# A nanobody against a DUF4376 protein

The target was a DUF4376 domain-containing protein from unclassified Caudoviricetes, possibly just one domain of it: MENVRYLESGSIQADIDGQTFVIPDDMGNRYRQMVEDWVNQGNEIAPYAPPRPTSNQINAERERRIAQGISIQVTGIGTIPITGTTQDTRNLQSLFSVASSRIAMGDTTTITPFRDANNATQNLTPGQIVELFLKSTAYVSYLYDKSWTIKAMDPIPYNFADDEYWTD

The starting binder was a nanobody of 117 residues: EVQLVESGGGLVQPGGSLRLSCVGSGRTFSLYDMGWYRQAPGQEPEFLARISSNGLTIYADSVKGRFTISRDLAKSTVYLQMDYLKPEDTAVYYCNAERIFTGKEAWGQGTQVTVSS

Predicted complex (target, then binder):
């Protein structure tokens, strides 16, 4: 009798003679009685262990953190909270394109109003818009790097969603 | 968690030049805004120059045109080139790093610059 463990349901999974059985936790069951005899010989049934996290679950946590956003330090302004939703990312990228063109044409002073994640209006120069956008992409890259580190762990921790894996 | 060590200070005559270096340790130097400040005895610290993590620079009016901030990400080093030095530039010069996501700061121990005949 090998690989004897509880399942989440309370049933017992065991390998008997090279076959895997799912045994009800019912002493009327012949295999459950065999497991009990095996326990009485000094063996232990392993506790339920949930499946290890998958790469898809780690990706989902990364995407949740991207969409949640971050506060970014912008020179001359201070803290600007942003979100990373698809719409907000597209809007900021459009502002970045315009700001970059303005800088290339020698315009460093035109103010563009930007509504932050707290619905406060930030009045940004072209340079401040470029800084905000590029720092936002640095955050996304940082989260991707964290997700790759987690995926390389053996085993992948059950608590992979805890902040300790996604922050310094 | 970044540690900063300044170097390059010393004694220089008025009109001379110095180049300060600030070597950082830690993982990702590119996630920091870097800056230079100075403090003369009995005075408040004075902002001089800043280079953001994306390479944008800003200068205090008092040093614009005379001081140049730059960096080498591969060497984890930030520089302050100081030209046309004056006696009033005499101070302890400090390197600063500010993490772009938290605002947490790290400071070096400082390097003395003395401009005197």
């Amino acid at each position: 009798m090998e690989n004897v463990r509880y399942l989440e349901s309370g049933s017992i999974q065991a390998d008997i003679d090279g076959q895997t059985f799912v045994i009800p936790d019912d002493m009327g069951n012949r295999y459950r009685q065999m497991v009990e005899d095996w326990v009485n010989q000094g063996n232990e049934i392993a506790p339920y262990a949930p499946p290890r996290p998958t790469s898809n679950q780690i990706n989902a946590e990364r995407e949740r953190r991207i969409a949640q956003g971050i506060s970014i330090q912008v020179t001359g302004i201070g803290t600007i909270p942003i979100t990373g939703t698809t719409q907000d990312t597209r809007n900021l990228q459009s502002l970045f394109s315009v700001a970059s063109s303005r800088i290339a044409m020698g315009d460093t002073t035109t103010i563009t109003p930007f509504r932050d994640a707290n619905n406060a209006t930030q009045n940004l120069t072209p340079g401040q818009i470029v800084e905000l956008f590029l720092k936002s992409t640095a955050y996304v890259s940082y989260l991707y790097d964290k997700s790759w580190t987690i995926k390389a762990m053996d085993p992948i921790p059950y608590n992979f969603a805890d902040d300790e894996y996604w922050t310094d | 968690e970044v540690q900063l060590v300044e170097s390059g200070g010393g004694l220089v005559q008025p009109g001379g030049s110095l180049r300060l270096s600030c070597v950082g340790s830690g993982r990702t130097f590119s996630l920091y805004d870097m800056g230079w400040y100075r403090q003369a005895p009995g005075q408040e610290p004075e902002f001089l120059a800043r280079i953001s993590s994306n390479g944008l620079t800003i200068y205090a009016d008092s040093v614009k045109g005379r001081f140049t901030i730059s960096r080498d990400l591969a060497k984890s080093t930030v520089y302050l080139q100081m030209d046309y030095l004056k006696p009033e530039d005499t101070a302890v010069y400090y390197c600063n790093a500010e993490r772009i996501f938290t605002g947490k700061e790290a400071w070096g121990q400082g390097t003395q610059v003395t401009v005197s005949s």

The site spanned the target's helical residues from G127 to Y142, strand residues I70, S71 and Q73, and loop residues T75, T167 and D168. Numbering here runs sequentially along each chain, with no antibody scheme. All structures and changes in binding came from computation, not experiment.

Each variant carried one or two replacements in the binder and was compared with the current lead, initially the starting design.

## The CDR2 side of the site

We begin with I58L, which was predicted to be harmless but no improvement, so the lead stayed. Leucine rested against the target's T75 as isoleucine had, suggesting that either shape suited this spot. Elsewhere, binder R27 gained a salt bridge to target D168, with no net benefit.

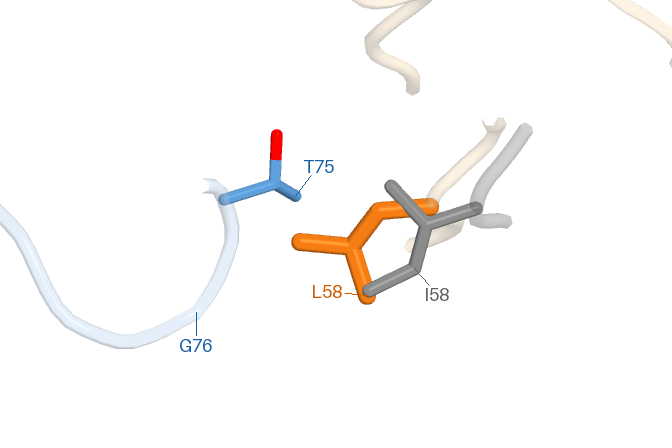
I58L near target T75 and G76, with the old side chain gray, the new one orange and target residues blue. The close-ups each come from a single predicted structure, whose polar contacts are dashed; the text follows the consensus of the predictions, so the two can differ.

L56N, also in CDR2, was inferior by the score. Leucine had lain against the target's E131, whereas asparagine only grazed G127. The smaller, polar side chain probably covered that helix surface less well.

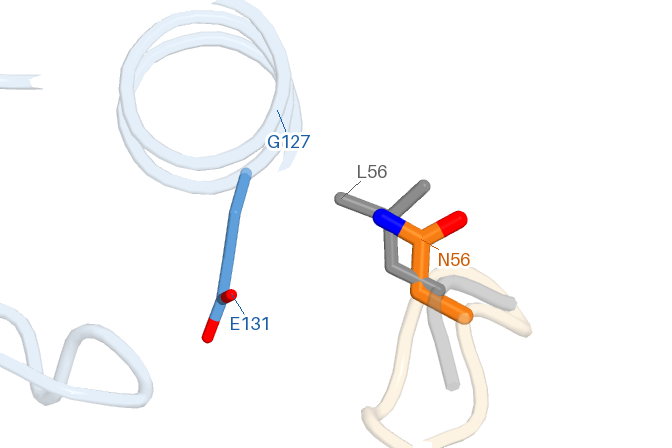
L56N beside target G127 and E131.

## Across the three binding loops

Pairing D33V in CDR1 with I100R in CDR3 was predicted to be very harmful, and the binder could not be placed reliably. D33 had formed a salt bridge with target K135, despite lying near the like-charged E131. I100 had touched K135 too, while hydrogen-bonding to target Q73, backbone to backbone. Removing a negative charge and adding a positive one beside that lysine may both have hurt.

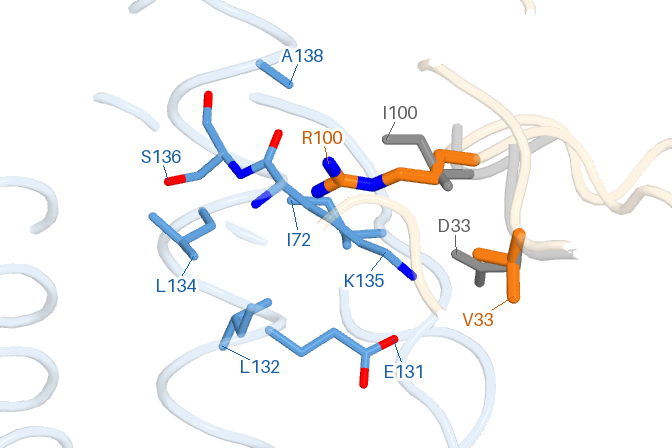
D33V and I100R laid onto the lead's pose, near target I72, E131, K135 and A138.

R50P in CDR2 came out far inferior by the score, again with an uncertain pose. Arginine had donated a hydrogen bond to the target's T75. Proline could not offer that bond and may also have distorted the backbone.

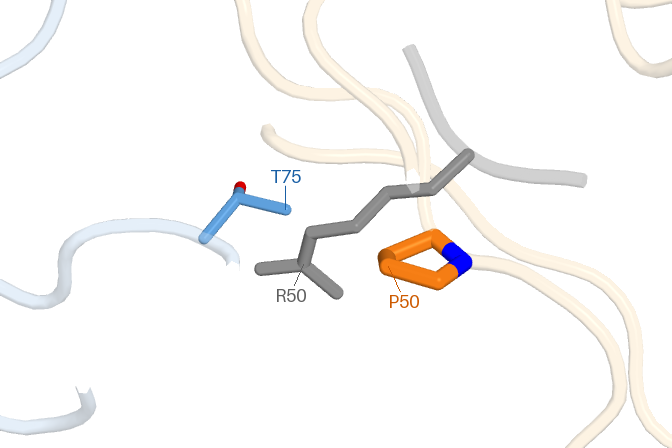
R50P next to target T75.

The combination of S52G in CDR2 and G103S in CDR3 was predicted to be harmful. S52 had brushed the target's T75, E131 and K135, and G103 its Q73, but neither new residue held a steady contact. Binder R99 gained a hydrogen bond to target Y142 and packing against D168, so the contacts did not clearly explain the decline.

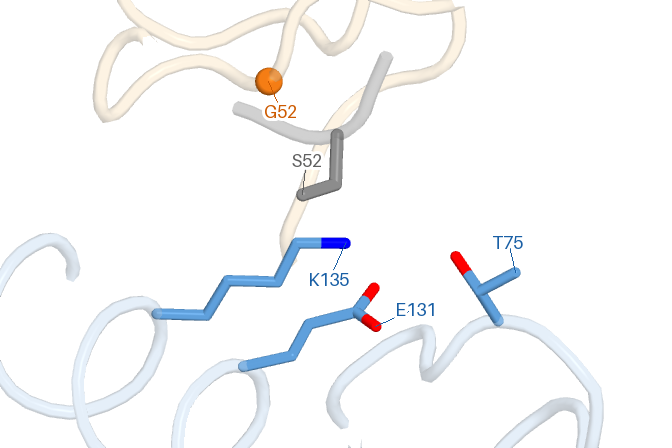
S52G with target T75, E131 and K135.

L31V in CDR1, together with L56N, was inferior by the score and gave no dependable pose. The two leucines had leaned on target Y142 and E131, respectively. Valine might have fallen short of the tyrosine ring, but L56N had already done poorly alone, so the effect of L31V remained unclear.

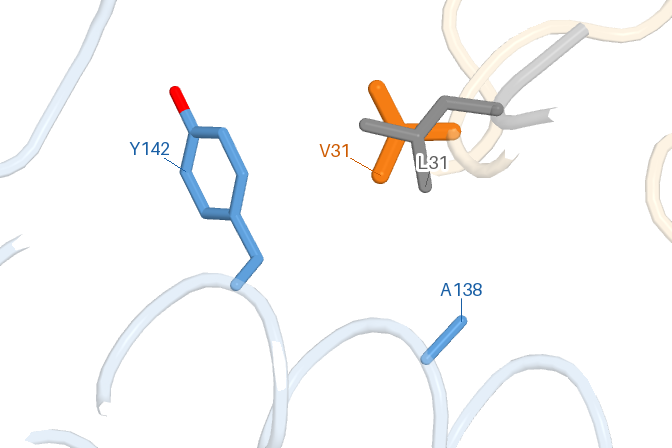
L31V near target A138 and Y142.

For I58R, the prediction was severe harm, with the binder's position left in doubt. Isoleucine had packed against target T75. Since leucine had been tolerated here, this spot probably preferred a compact hydrocarbon to a long, charged side chain.

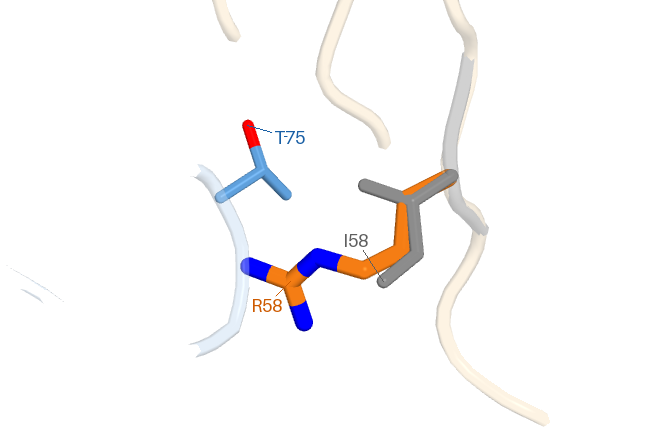
I58R laid onto the lead's pose beside target T75.

A variant carrying L56I and, in CDR3, F101L was far inferior by the score and had no trustworthy pose. F101 had nestled among the target's I70, A138 and Y139, a hydrophobic patch that leucine might fill less completely. Isoleucine at 56 also altered the branching that had faced target E131, so either replacement could have been responsible.

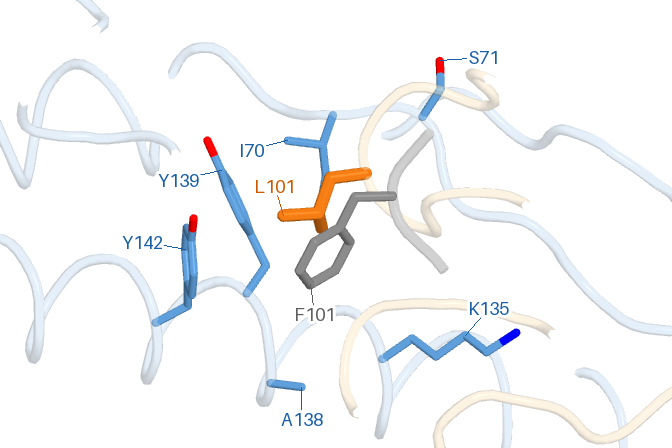
F101L among target I70, A138, Y139 and Y142.

I100L alone was predicted to be harmful, and its placement was uncertain. Leucine could in principle make the same backbone bond to target Q73. Perhaps isoleucine's branch near the backbone had favored the extended shape needed for that bond, or fitted target K135 better.

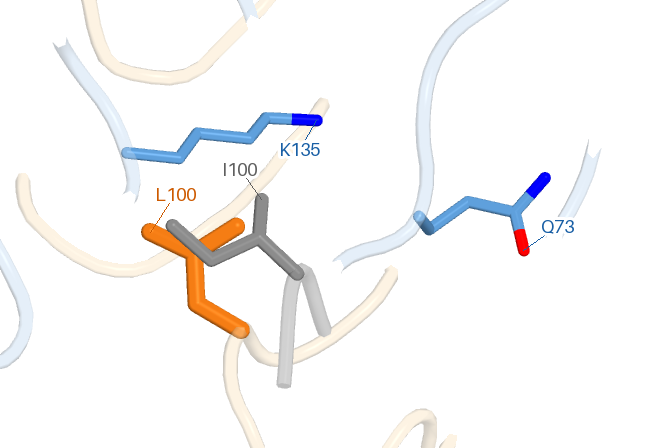
I100L near target Q73 and K135.

## Around the target's L134, Y142 and D168

N54T in CDR2, combined with G103K, was superior by the score and became the current lead. Threonine lay against target E131 and L134 as asparagine had, and its methyl group may have suited the leucine better. K103 only skimmed target Q73 and T79, much as glycine had skimmed Q73. Binder L56 also gained packing against target T75 and Q128, hinting at a snugger CDR2, though neither replacement could be credited alone.

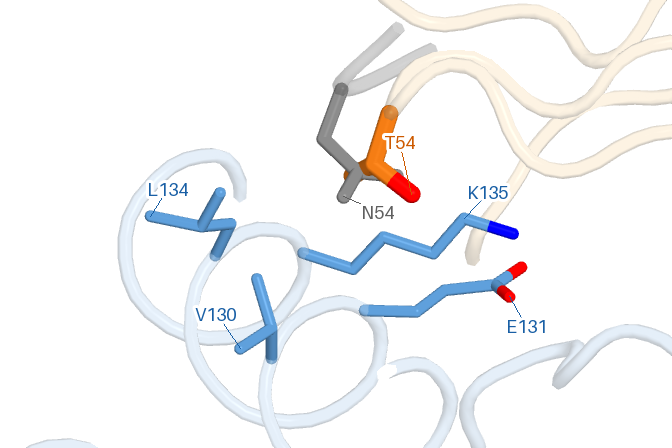
N54T with target V130, E131, L134 and K135.

On that background, R99H in CDR3 was predicted to be helpful and was carried forward as well. Arginine had made a salt bridge with target D168. Histidine reached D168 through a hydrogen bond and also packed against target Y142, while binder K104 gained a hydrogen bond to the D168 backbone. A ring able to serve both target residues apparently outweighed the lost charge pair.

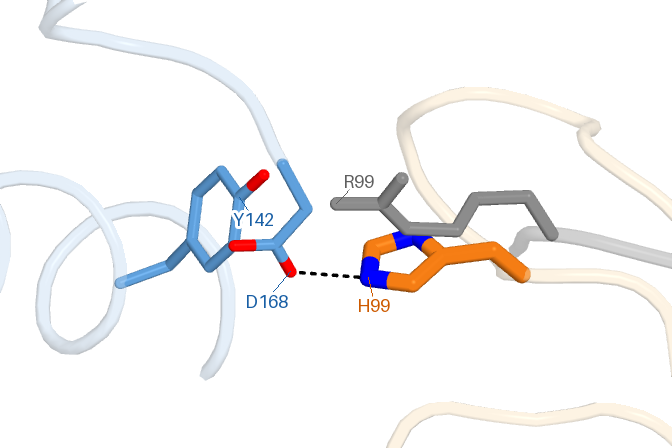
R99H with target Y142 and D168.

Adding S52K and F101Y was predicted to be very harmful, leaving no reliable pose. Lysine put a long, positive side chain where serine had just reached target T75, E131 and K135. Tyrosine brought a hydroxyl to the ring that had sat among target I70, A138, Y139 and Y142. Crowding at either place was plausible.

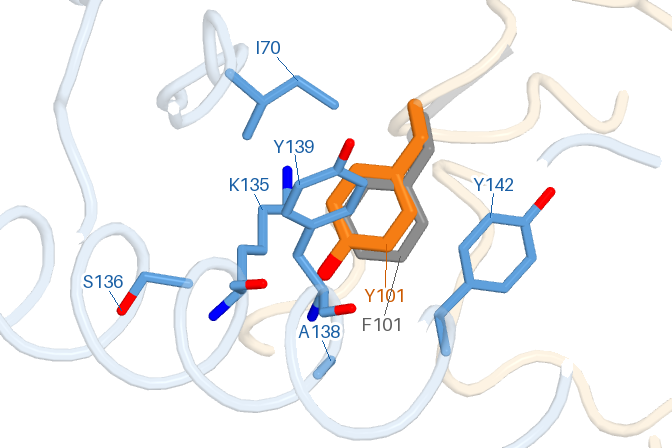
F101Y laid onto the lead's pose among target I70, A138, Y139 and Y142.

## Facing the target's E131 and K135

D33E with T54L proved far inferior by the score. Leucine kept threonine's contacts with target E131 and L134, but glutamate, despite retaining the charge, lost the salt bridge to K135. Binder L56 also came away from target G127 and Q128, and binder I100 from K135. One or both larger side chains may have pushed the loops off the helix.

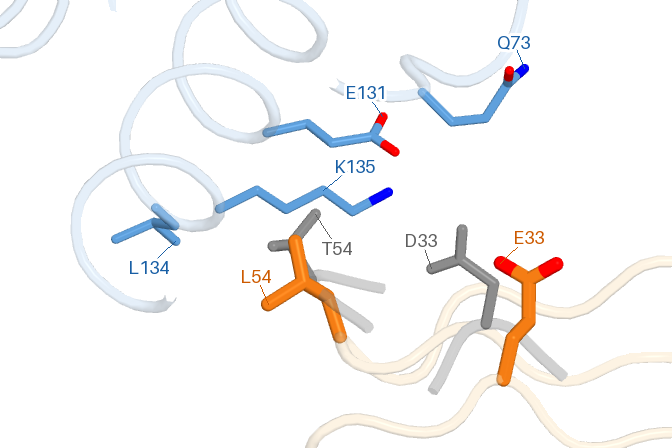
D33E and T54L with target Q73, E131, L134 and K135.

By itself, D33Y was predicted to be highly harmful, and no convincing pose emerged. Tyrosine removed the like charge near target E131, but also gave up the salt bridge to K135 and added considerable bulk. A short acid seemed to suit this space better.

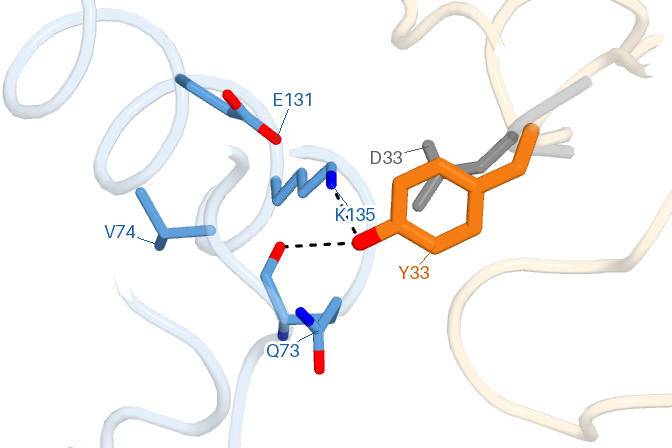
D33Y near target Q73, V74, E131 and K135.

Next, L31A with S52G was far inferior by the score. Alanine lost leucine's hold on target Y142, and glycine still grazed T75 and E131 but no longer K135. Binder H99 lost both Y142 and D168, and binder L56 lost G127. Trimming these side chains may have removed support for neighboring contacts.

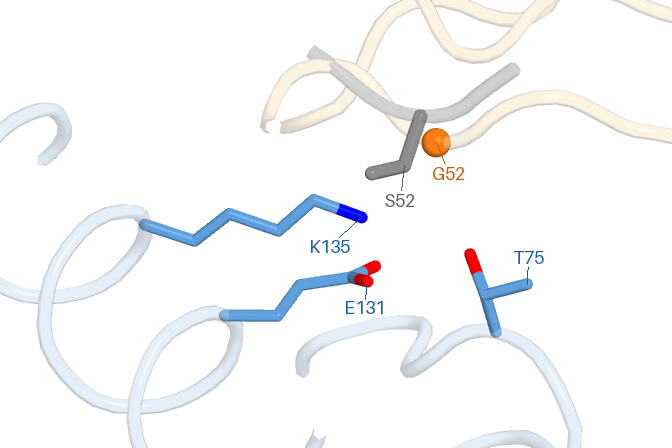
S52G with target T75, E131 and K135.

Great harm was also predicted for D33A with I58E, whose pose was unresolved. Alanine could not replace aspartate's salt bridge to target K135, and glutamate put a charge where isoleucine had packed against target T75. Both echoed earlier variants, though their effects could not be separated.

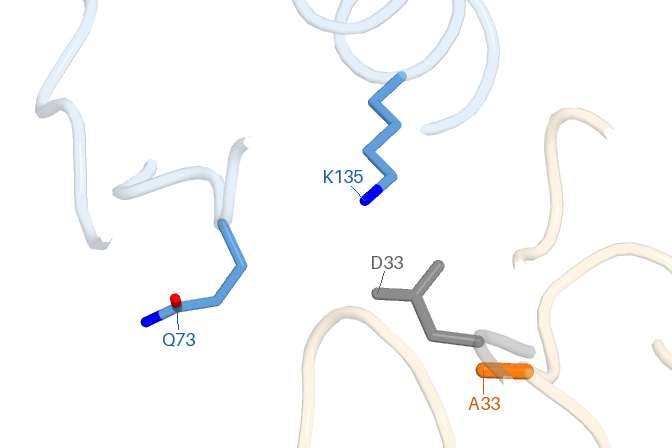
D33A near target Q73 and K135.

The pair D33L and S53K was much inferior by the score and could not be positioned with confidence. Leucine removed the acid paired with target K135, while lysine replaced a CDR2 serine that had lightly touched the same residue. Lost attraction and added repulsion could both have contributed.

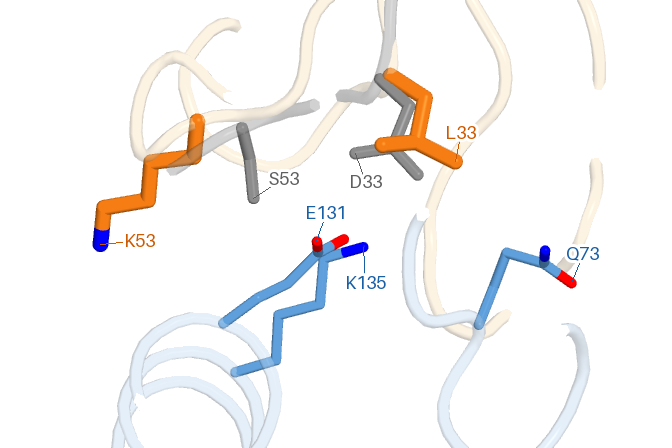
D33L and S53K laid onto the lead's pose near target Q73, E131 and K135.

S52A was predicted to be harmful. Alanine kept serine's faint contacts with target T75, E131 and K135, yet binder L56 lost its packing against G127. The hydroxyl may have helped shape CDR2, which would fit the poor showing of every variant that removed it.

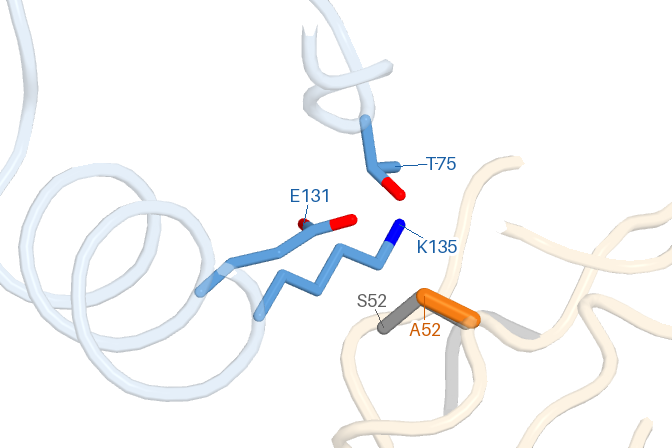
S52A with target T75, E131 and K135.

## What the target wanted from a binder

The best design carried N54T, R99H and G103K. It was far superior to the start by the score, although its predicted interface was only moderately confident.

Its sequence was: EVQLVESGGGLVQPGGSLRLSCVGSGRTFSLYDMGWYRQAPGQEPEFLARISSTGLTIYADSVKGRFTISRDLAKSTVYLQMDYLKPEDTAVYYCNAEHIFTKKEAWGQGTQVTVSS

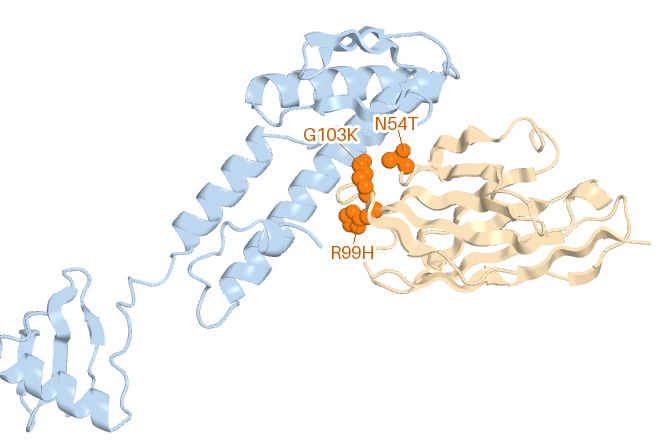
The whole final complex, with the target pale blue, the binder pale orange and the side chains that differ from the start as orange spheres.

The predictions favored a short acid at binder position 33, opposite target K135, and isoleucine at 100 against the same lysine. They favored histidine at 99 to link target Y142 and D168. Binder F101 occupied the target's hydrophobic patch at I70, A138, Y139 and Y142, with binder L31 also against Y142, although those two positions were only ever changed alongside others.

In CDR2, the preferred arrangement kept R50 and S52, with leucine at 56 across target T75, G127, Q128 and E131, and isoleucine or leucine at 58 against T75. Threonine at 54, facing target E131 and L134, was favored as a pair with K103.

The predictions argued against giving up D33, putting proline at 50 or a charge at 58, and, less directly, adding positive charge near target K135. Even mild replacements such as I100L and S52A were disfavored, so shape appeared to matter as much as chemical class.